The target is a mosquito MD-2-related lipid-recognition domain-containing protein: MYKFLLIAALVPAILAQTPVRQCPNGAGLPESVDINGCTTSPCPIQNGAPIQAVARGITSPVATNGMTSYIVIRLAGLQIPFPMPDGLEDACAVGTAPGTCPVSAGQTFDYTLDHEGQALALTGVTVQVEVGLRADDNSVIGCLLFDAQIVG

The starting binder is a nanobody: QVQLQESGGGLVQPGGSLRLSCAASGLTSSILVMGWFRQAPGKEREFVAMINWRGGSADYADSVKGRFTISRDNGKNTVYLQMDSLKPEDTAVYYCAALVLRGESLLAENIETSWGQGTQVTVSS

The predicted pose of the binder on its target:
């Protein structure tokens, strides 16, 4: 009979912070980010597989009735919007707690993006990935940037 | 549709050099990025190098940095891969790829990837 220790299972949940940095637009960084449980840079992302990004502690600098999520892939100086299925870009409807919108200035909230994935022809490439939220006035109210390596 | 034709593959000894070419034809004014991928038998296709068509900035896989150089000639719609200091591990079919804009706006839904047929590179004593 062997004894089982579960010590490691409790610690990784807090340390599952994905390395992120502020976007070039200067928008506020979420207090914490977890992308597929990744703790490395670049973060390995399986090509075409589902991706979950959880951003906690986003503080809006403006009041807004709506929020639009977006993803940009940055590759060889090229900026490519990553597709958002219809309805997924509405962050008031999907990814936030009911009643988050309308957002007040100074309000803090969490956002989860569950993306089904899309295969890219550029496996093995390290790209920069920007994920952000836009208010109705097109200002960016929260944004994160991370390095990903497309595998598989 | 953009059509891609690779050339320049062959058999070479370790330490040797080859230059691959990929000529694009068809509706080429919409090319955003061109690049090279390779696939060895029993392995996944992997990235080698790519170049921004308009701006000319290039990215490389770590395994080829310092040995391979990607370049383009916009006037001939051709991308090149100069491969120096070749190793047996570089043996693969090399595929040319182009990311092509099929619309008015730069959005991922408007980008299609075209692939060439591949050219064999064999590095062997």
């Amino acid at each position: 009979m062997y004894k089982f220790l579960l010590i490691a299972a409790l610690v990784p949940a807090i340390l599952a912070q994905t390395p992120v940095r502020q976007c070039p637009n200067g928008a506020g960084l979420p207090e914490s980010v977890d992308i597929n449980g990744c703790t490395t840079s670049p973060c390995p992302i399986q090509n075409g597989a589902p991706i979950q990004a959880v951003a906690r502690g986003i503080t809006s600098p403006v009041a807004t009735n709506g929020m639009t999520s977006y993803i940009v892939i940055r590759l060889a100086g090229l900026q490519i919007p990553f597709p958002m299925p219809d309805g997924l870009e509405d962050a008031c409807a999907v990814g936030t707690a009911p009643g988050t919108c309308p957002v007040s200035a100074g309000q803090t909230f969490d956002y989860t993006l569950d993306h089904e994935g899309q295969a890219l022809a550029l496996t093995g490439v390290t790209v920069q990935v920007e994920v952000g939220l836009r208010a109705d006035d097109n200002s960016v109210i929260g944004c994160l940037l991370f390095d990903a390596q497309i595998v598989g | 549709q953009v059509q891609l034709q690779e050339s320049g593959g062959g058999l070479v000894q370790p330490g040797g050099s080859l230059r691959l070419s990929c000529a694009a034809s068809g509706l080429t004014s919409s090319i955003l990025v061109m690049g090279w991928f390779r696939q060895a038998p029993g392995k996944e296709r992997e990235f080698v190098a790519m170049i921004n068509w308009r701006g000319g900035s290039a990215d490389y896989a770590d395994s080829v940095k310092g040995r391979f150089t990607i370049s383009r000639d916009n006037g001939k719609n051709t991308v090149y891969l100069q491969m120096d200091s070749l190793k047996p591990e570089d043996t693969a079919v090399y595929y040319c790829a182009a990311l092509v804009l099929r619309g008015e706006s730069l959005l991922a839904e408007n980008i299609e990837t075209s692939w060439g047929q591949g050219t064999q590179v064999t590095v062997s004593s």

The site is largely hydrophobic, formed by the target's strands and loops around Ile73 to Pro83 and Gln118 to Gln128. The nanobody, numbered sequentially along its chain, meets it with all three CDR loops and some framework. Every structure and outcome here is a computed prediction, untested by experiment.

## Round 1: N52Q

Is N52Q predicted to bind less or more avidly than the starting design? Less avidly. In CDR2, Asn52 rests against target Ala76 and hydrogen-bonds to its backbone. Glutamine's amide sits one carbon farther out, perhaps too far, and no reliable pose emerges.

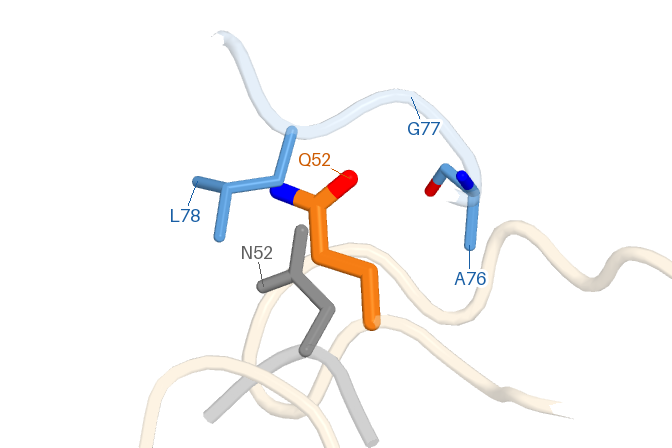
N52Q beside target Ala76, Gly77 and Leu78, with the old side chain gray, the new one orange and the target blue. The close-ups each come from a single predicted structure, whose polar contacts are dashed; a bond that most other predictions lack is treated as absent in the text.

## Round 2: L99R

Does L99R weaken or strengthen the modelled association? It weakens it greatly. Leu99 in CDR3 lies against target Leu122, whereas the arginine variant cannot be placed with confidence. A charge probably suits this oily spot poorly.

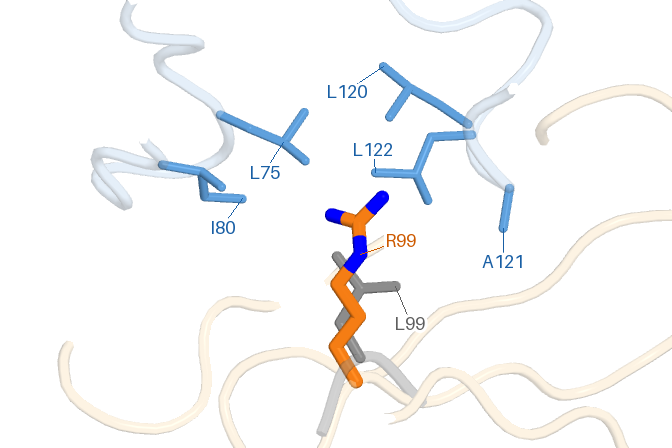
L99R, overlaid on the earlier pose, near target Leu75 and Leu122.

## Round 3: A108I

What is the net effect of A108I on predicted binding? A large gain. Ala108 in CDR3 only grazes target Ile80, Pro81 and Phe82. Isoleucine reaches target Ile73, Ile80, Phe82, Leu120 and Leu122, apparently filling a hydrophobic pocket between the site's two stretches. This variant becomes the current lead.

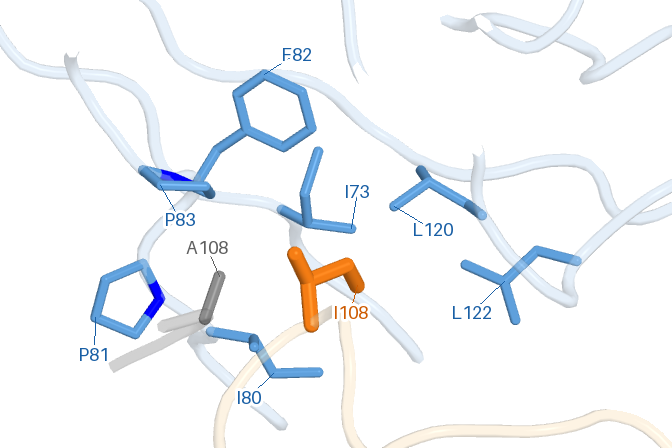
A108I among target Ile73, Ile80, Phe82, Leu120 and Leu122.

## Round 4: N52S/T113V

Is N52S/T113V a predicted improvement or regression? A large improvement, and both changes carry forward. Ser52 still touches target Ala76, though binder positions 52 and 57 lose their hydrogen bonds to it.

In CDR3, Val113 gives up threonine's side-chain bond to target Ala121, keeps the backbone bond and the contact with target Val125, and adds target Leu122. A methyl may suit these neighbors better than a hydroxyl, but neither change is tested alone.

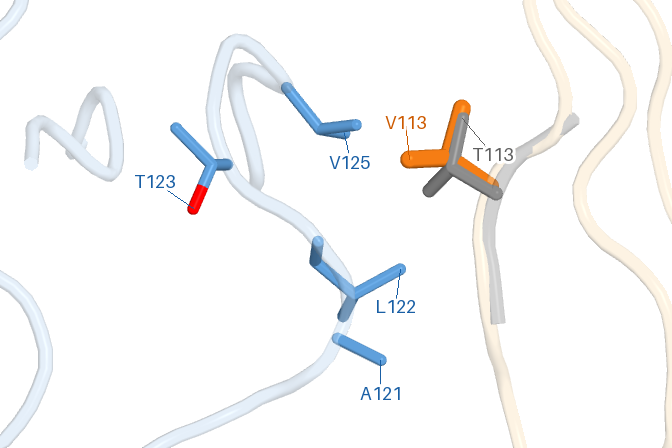
T113V beside target Ala121, Leu122 and Val125.

## Round 5: L107E/I108L/V113L

Should L107E/I108L/V113L bind less or more avidly than the current lead? Much less avidly, by prediction. Glu107, like the leucine it replaces, only brushes target Ile80. Leu108 and Leu113 both lose target Leu122, and Leu113 also loses the backbone bond to target Ala121. Shape may matter as much as hydrophobicity.

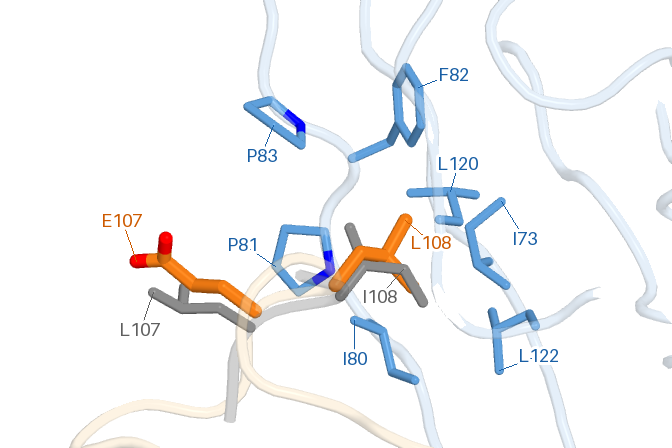
I108L and L107E near target Ile80, Phe82 and Leu122.

## Round 6: V113F

Does V113F weaken or strengthen the computed association? It weakens it sharply. Phenylalanine still touches target Leu122 and Val125, but the backbone bond to target Ala121 disappears, as does the bond from framework Arg45's backbone to target Gln149. The ring may hold the backbones apart.

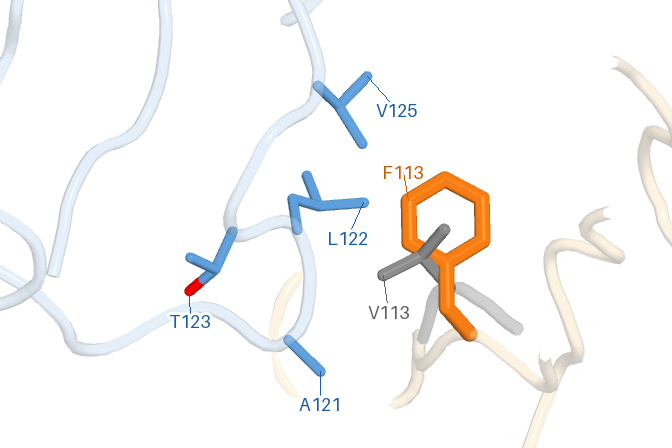
V113F beside target Ala121, Leu122 and Val125.

## Round 7: I108M

What does I108M do to predicted binding overall? It causes a large loss. Methionine keeps isoleucine's partners except target Phe82, but the pose shifts and binder Val113 loses its bond to target Ala121. A flexible, unbranched chain may brace the pocket less well.

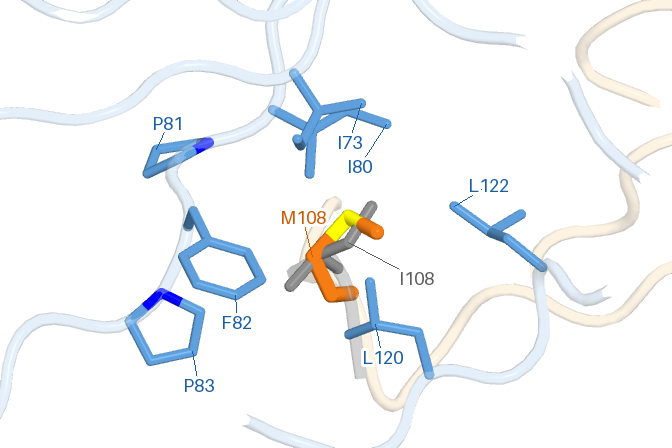
I108M among target Ile73, Ile80, Phe82 and Leu122.

## Round 8: V33L/I108L

Is V33L/I108L a step forward or back in modelled binding? A step back. In CDR1, Leu33 adds target Leu75 and Ala76 to valine's contact with target Leu78. Leu108 picks up target Pro83 but loses Ile73 and Leu122, suggesting a shallower fit.

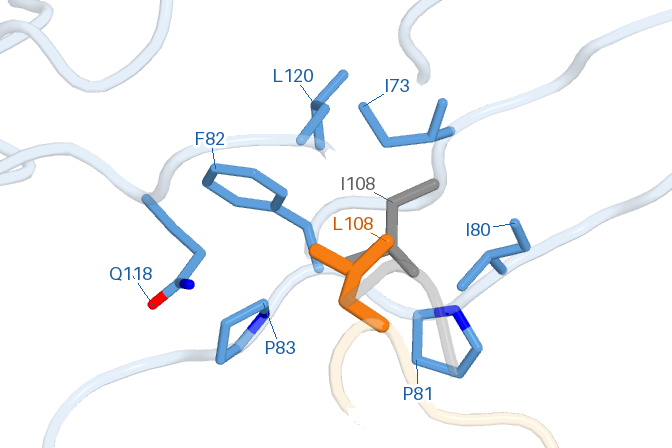
I108L near target Ile73, Ile80, Phe82 and Pro83.

## Round 9: L99F/E109V

Is L99F/E109V expected to bind less or more avidly? Far less avidly. In the current lead, Leu99 nestles against target Leu75, Leu122 and Val125, while Glu109 skims target Pro83 and Gln118. The variant has no dependable pose, so contacts cannot apportion the loss.

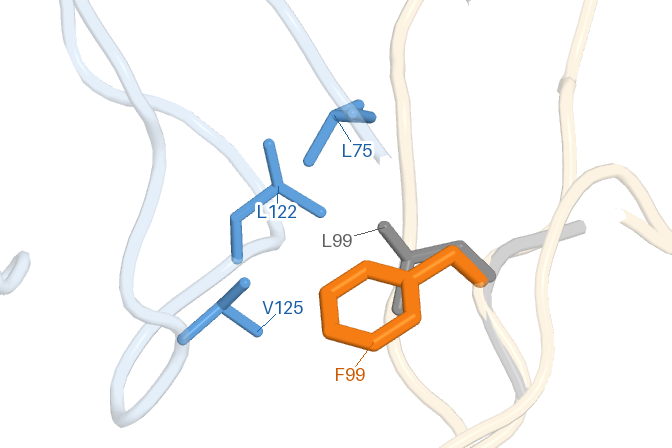
L99F, overlaid on the earlier pose, among target Leu75, Leu122 and Val125.

## Round 10: R54K/S57Y/I108P

Does R54K/S57Y/I108P loosen or tighten the predicted association? It loosens it. Binder position 54 has no lasting contact either way, and Tyr57 leans on target Gly77, which serine only grazed. Pro108 reaches target Pro83 but misses Ile73 and Leu122, plausibly leaving the pocket underfilled.

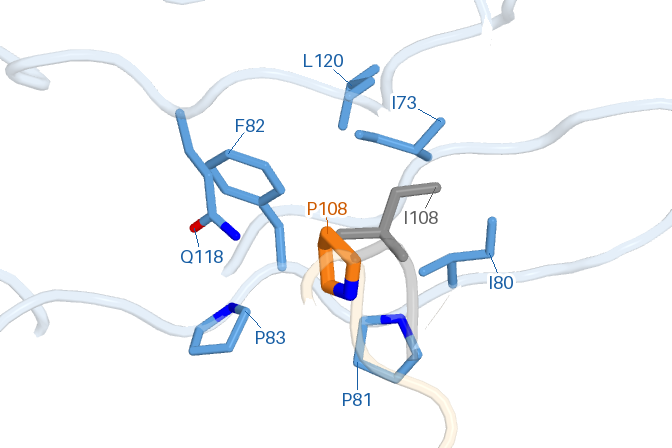
I108P near target Ile73, Ile80, Phe82 and Pro83.

## Round 11: S57F

What is the net effect of S57F on computed binding? A large loss. The ring presses on target Ala76 and Gly77, which serine hardly reached. Meanwhile binder Arg45, Phe47 and Leu99 lose target Gln149, Thr126 and Leu75, respectively. Bulk at this edge may disturb the fit elsewhere.

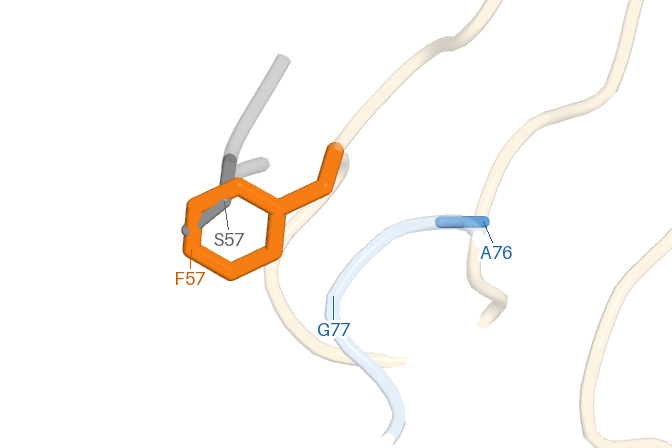
S57F against target Ala76 and Gly77.

## Round 12: I51W/V113W

Is I51W/V113W a predicted improvement or regression? A large regression, with a shifted pose. Trp51 loses isoleucine's faint contact with target Ala76. Trp113 retains target Leu122 but loses Val125 and the backbone bond to Ala121, again suggesting limited room.

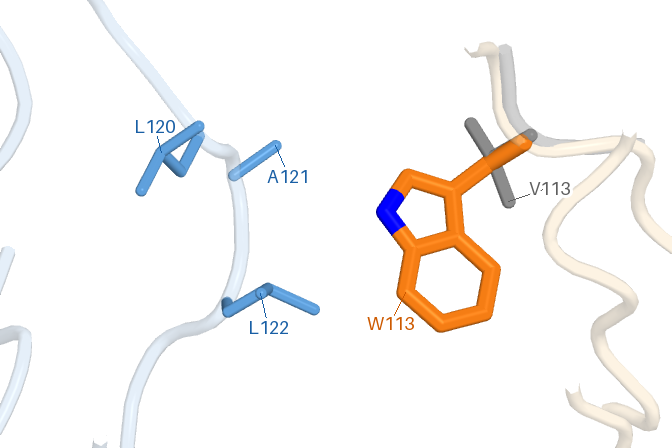
V113W near target Leu120, Ala121 and Leu122, with the old binder overlaid on the new pose.

## Round 13: S57G/D59G

Does S57G/D59G bind less or more avidly in the model? Much less avidly, and its pose is uncertain. The glycines remove Ser57's light contact with target Ala76 and Gly77 and Asp59's hydrogen bond to the target Ala76 backbone. They may also make CDR2 floppier.

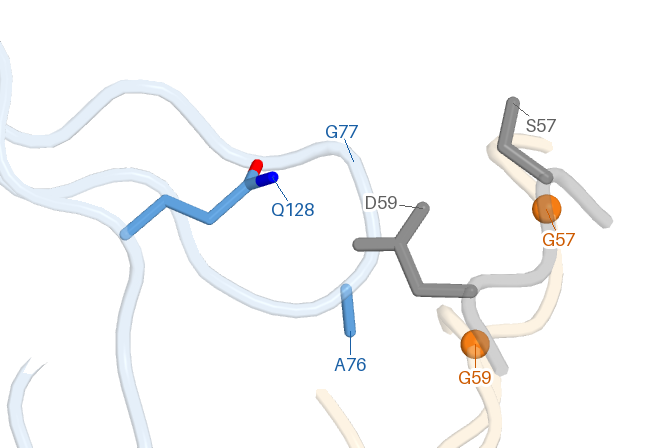
D59G and S57G near target Ala76, Gly77 and Gln128.

## Round 14: I108F/I111V

Does I108F/I111V weaken or strengthen the expected association? It weakens it greatly. Val111 in CDR3 keeps isoleucine's contact with target Ile80. Phe108 spreads onto target Pro83 and Gln118 but loses Leu122, so a wider reach need not mean a better fit.

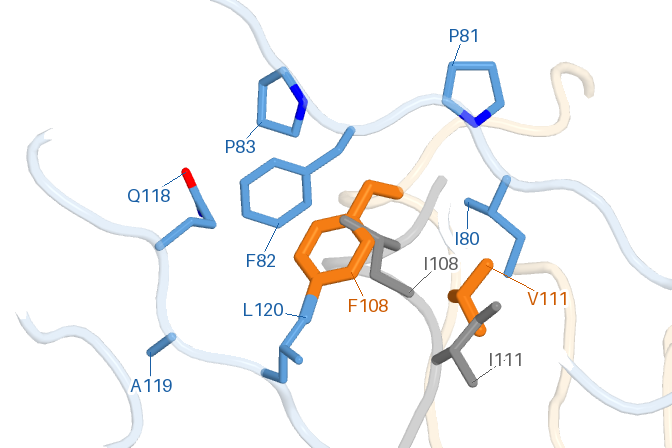
I108F and I111V near target Ile80, Phe82, Pro83 and Gln118.

## Round 15: L32W/L99F

What is the net predicted effect of L32W/L99F? A large loss in binding. Trp32 in CDR1 covers target Leu78 and Ile80, where leucine only brushed Leu78, and Phe99 keeps all three of leucine's partners. However, binder Val33, Phe37 and Arg45 lose target Leu78, Val125 and Gln149, respectively, possibly through crowding.

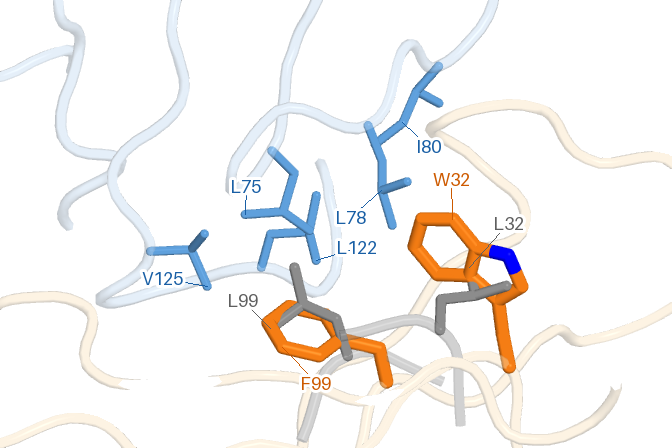
L99F and L32W near target Leu75, Leu78, Ile80, Leu122 and Val125.

## Round 16: L32P/S52R

Does L32P/S52R improve or worsen modelled binding? It worsens it greatly, leaving no trustworthy pose. Proline could distort CDR1 near target Leu78, and arginine may be too long for Ser52's place against target Ala76.

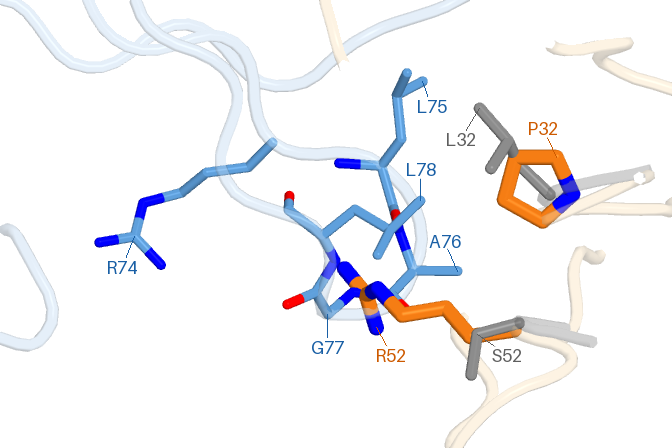
S52R and L32P, overlaid on the earlier pose, near target Ala76 and Leu78.

## Round 17: L32D/M50L/L107Y

Is L32D/M50L/L107Y predicted to bind less or more avidly? Far less avidly. Asp32 brings a charge to the faint contact with target Leu78. Binder position 50 trades target Ala76 for Leu75, and Tyr107 meets target Phe82 instead of grazing Ile80. The pose shifts, and no single cause stands out.

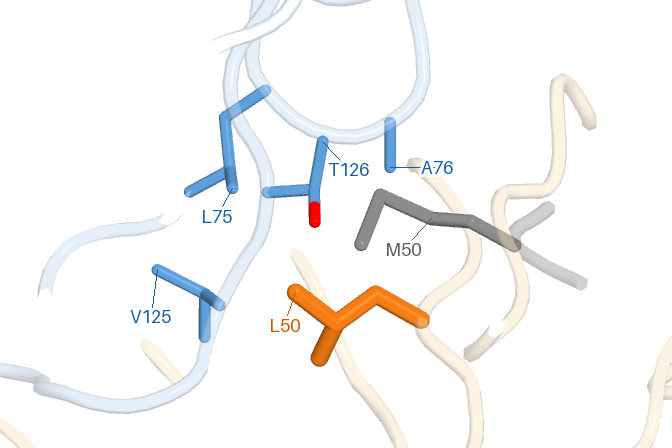
M50L near target Leu75, Ala76, Val125 and Thr126.

## Round 18: G55E/V100F/I111V

Does G55E/V100F/I111V weaken or strengthen the predicted association? It strengthens it, and all three changes are kept. Binder positions 55 and 100 make no lasting contact before or after, and position 111 stays on target Ile80.

Elsewhere, binder Phe37 gains target Thr126, Met50 gains target Leu75, and Asp59 hydrogen-bonds to target Gln128, while Val33 and Ser52 lose contacts. The changed residues' own contacts do not explain the gain.

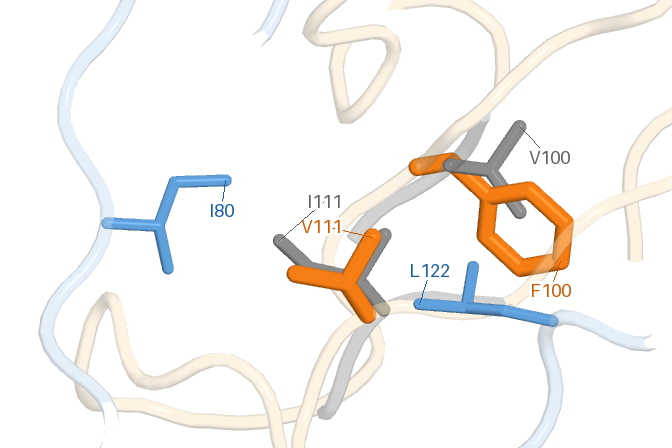
I111V and V100F, with target Ile80 and Leu122.

## What the target wants

The best design carries N52S/G55E/V100F/A108I/I111V/T113V and is predicted to bind far better than the start, with a confidently modelled interface: QVQLQESGGGLVQPGGSLRLSCAASGLTSSILVMGWFRQAPGKEREFVAMISWREGSADYADSVKGRFTISRDNGKNTVYLQMDSLKPEDTAVYYCAALFLRGESLLIENVEVSWGQGTQVTVSS

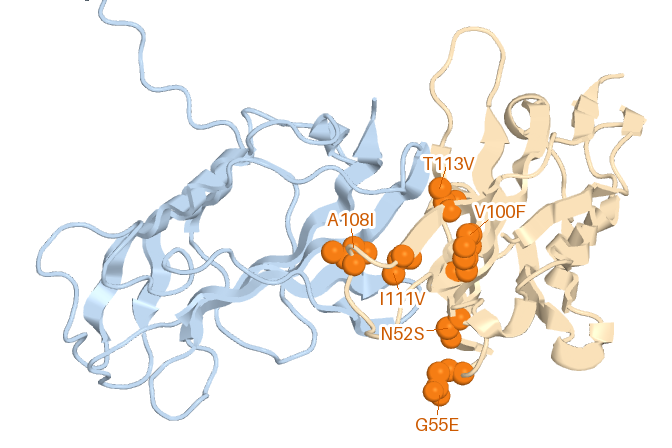
The final complex, with the target pale blue, the binder pale orange and the changed side chains as orange spheres.

The predictions favor medium-sized aliphatic side chains at three CDR3 positions. The clearest case is Ile108, which fills the pocket of target Ile73, Ile80, Phe82, Leu120 and Leu122 and, in the final design, forms a backbone bond with target Pro81. Val113 fits against target Leu122 and Val125 while preserving the backbone bond to target Ala121. Leu99 bridges target Leu75, Leu122 and Val125.

Around this core, binder Phe37, Phe47 and Trp115 cover the target's Thr123 to Thr126 stretch. The models favor keeping binder Asp59 as a polar partner beside target Ala76 and Gln128, and the Arg45 backbone bond to target Gln149, which many weaker variants lose.

They disfavor arginine at binder position 99, methionine at 108 and phenylalanine at 57 or 113. Long side chains at 52 and paired glycines at 57 and 59 also fare poorly, as does phenylalanine at 99 or 108, though that is only tested alongside other changes. On this surface, a close fit is predicted to matter more than extra bulk.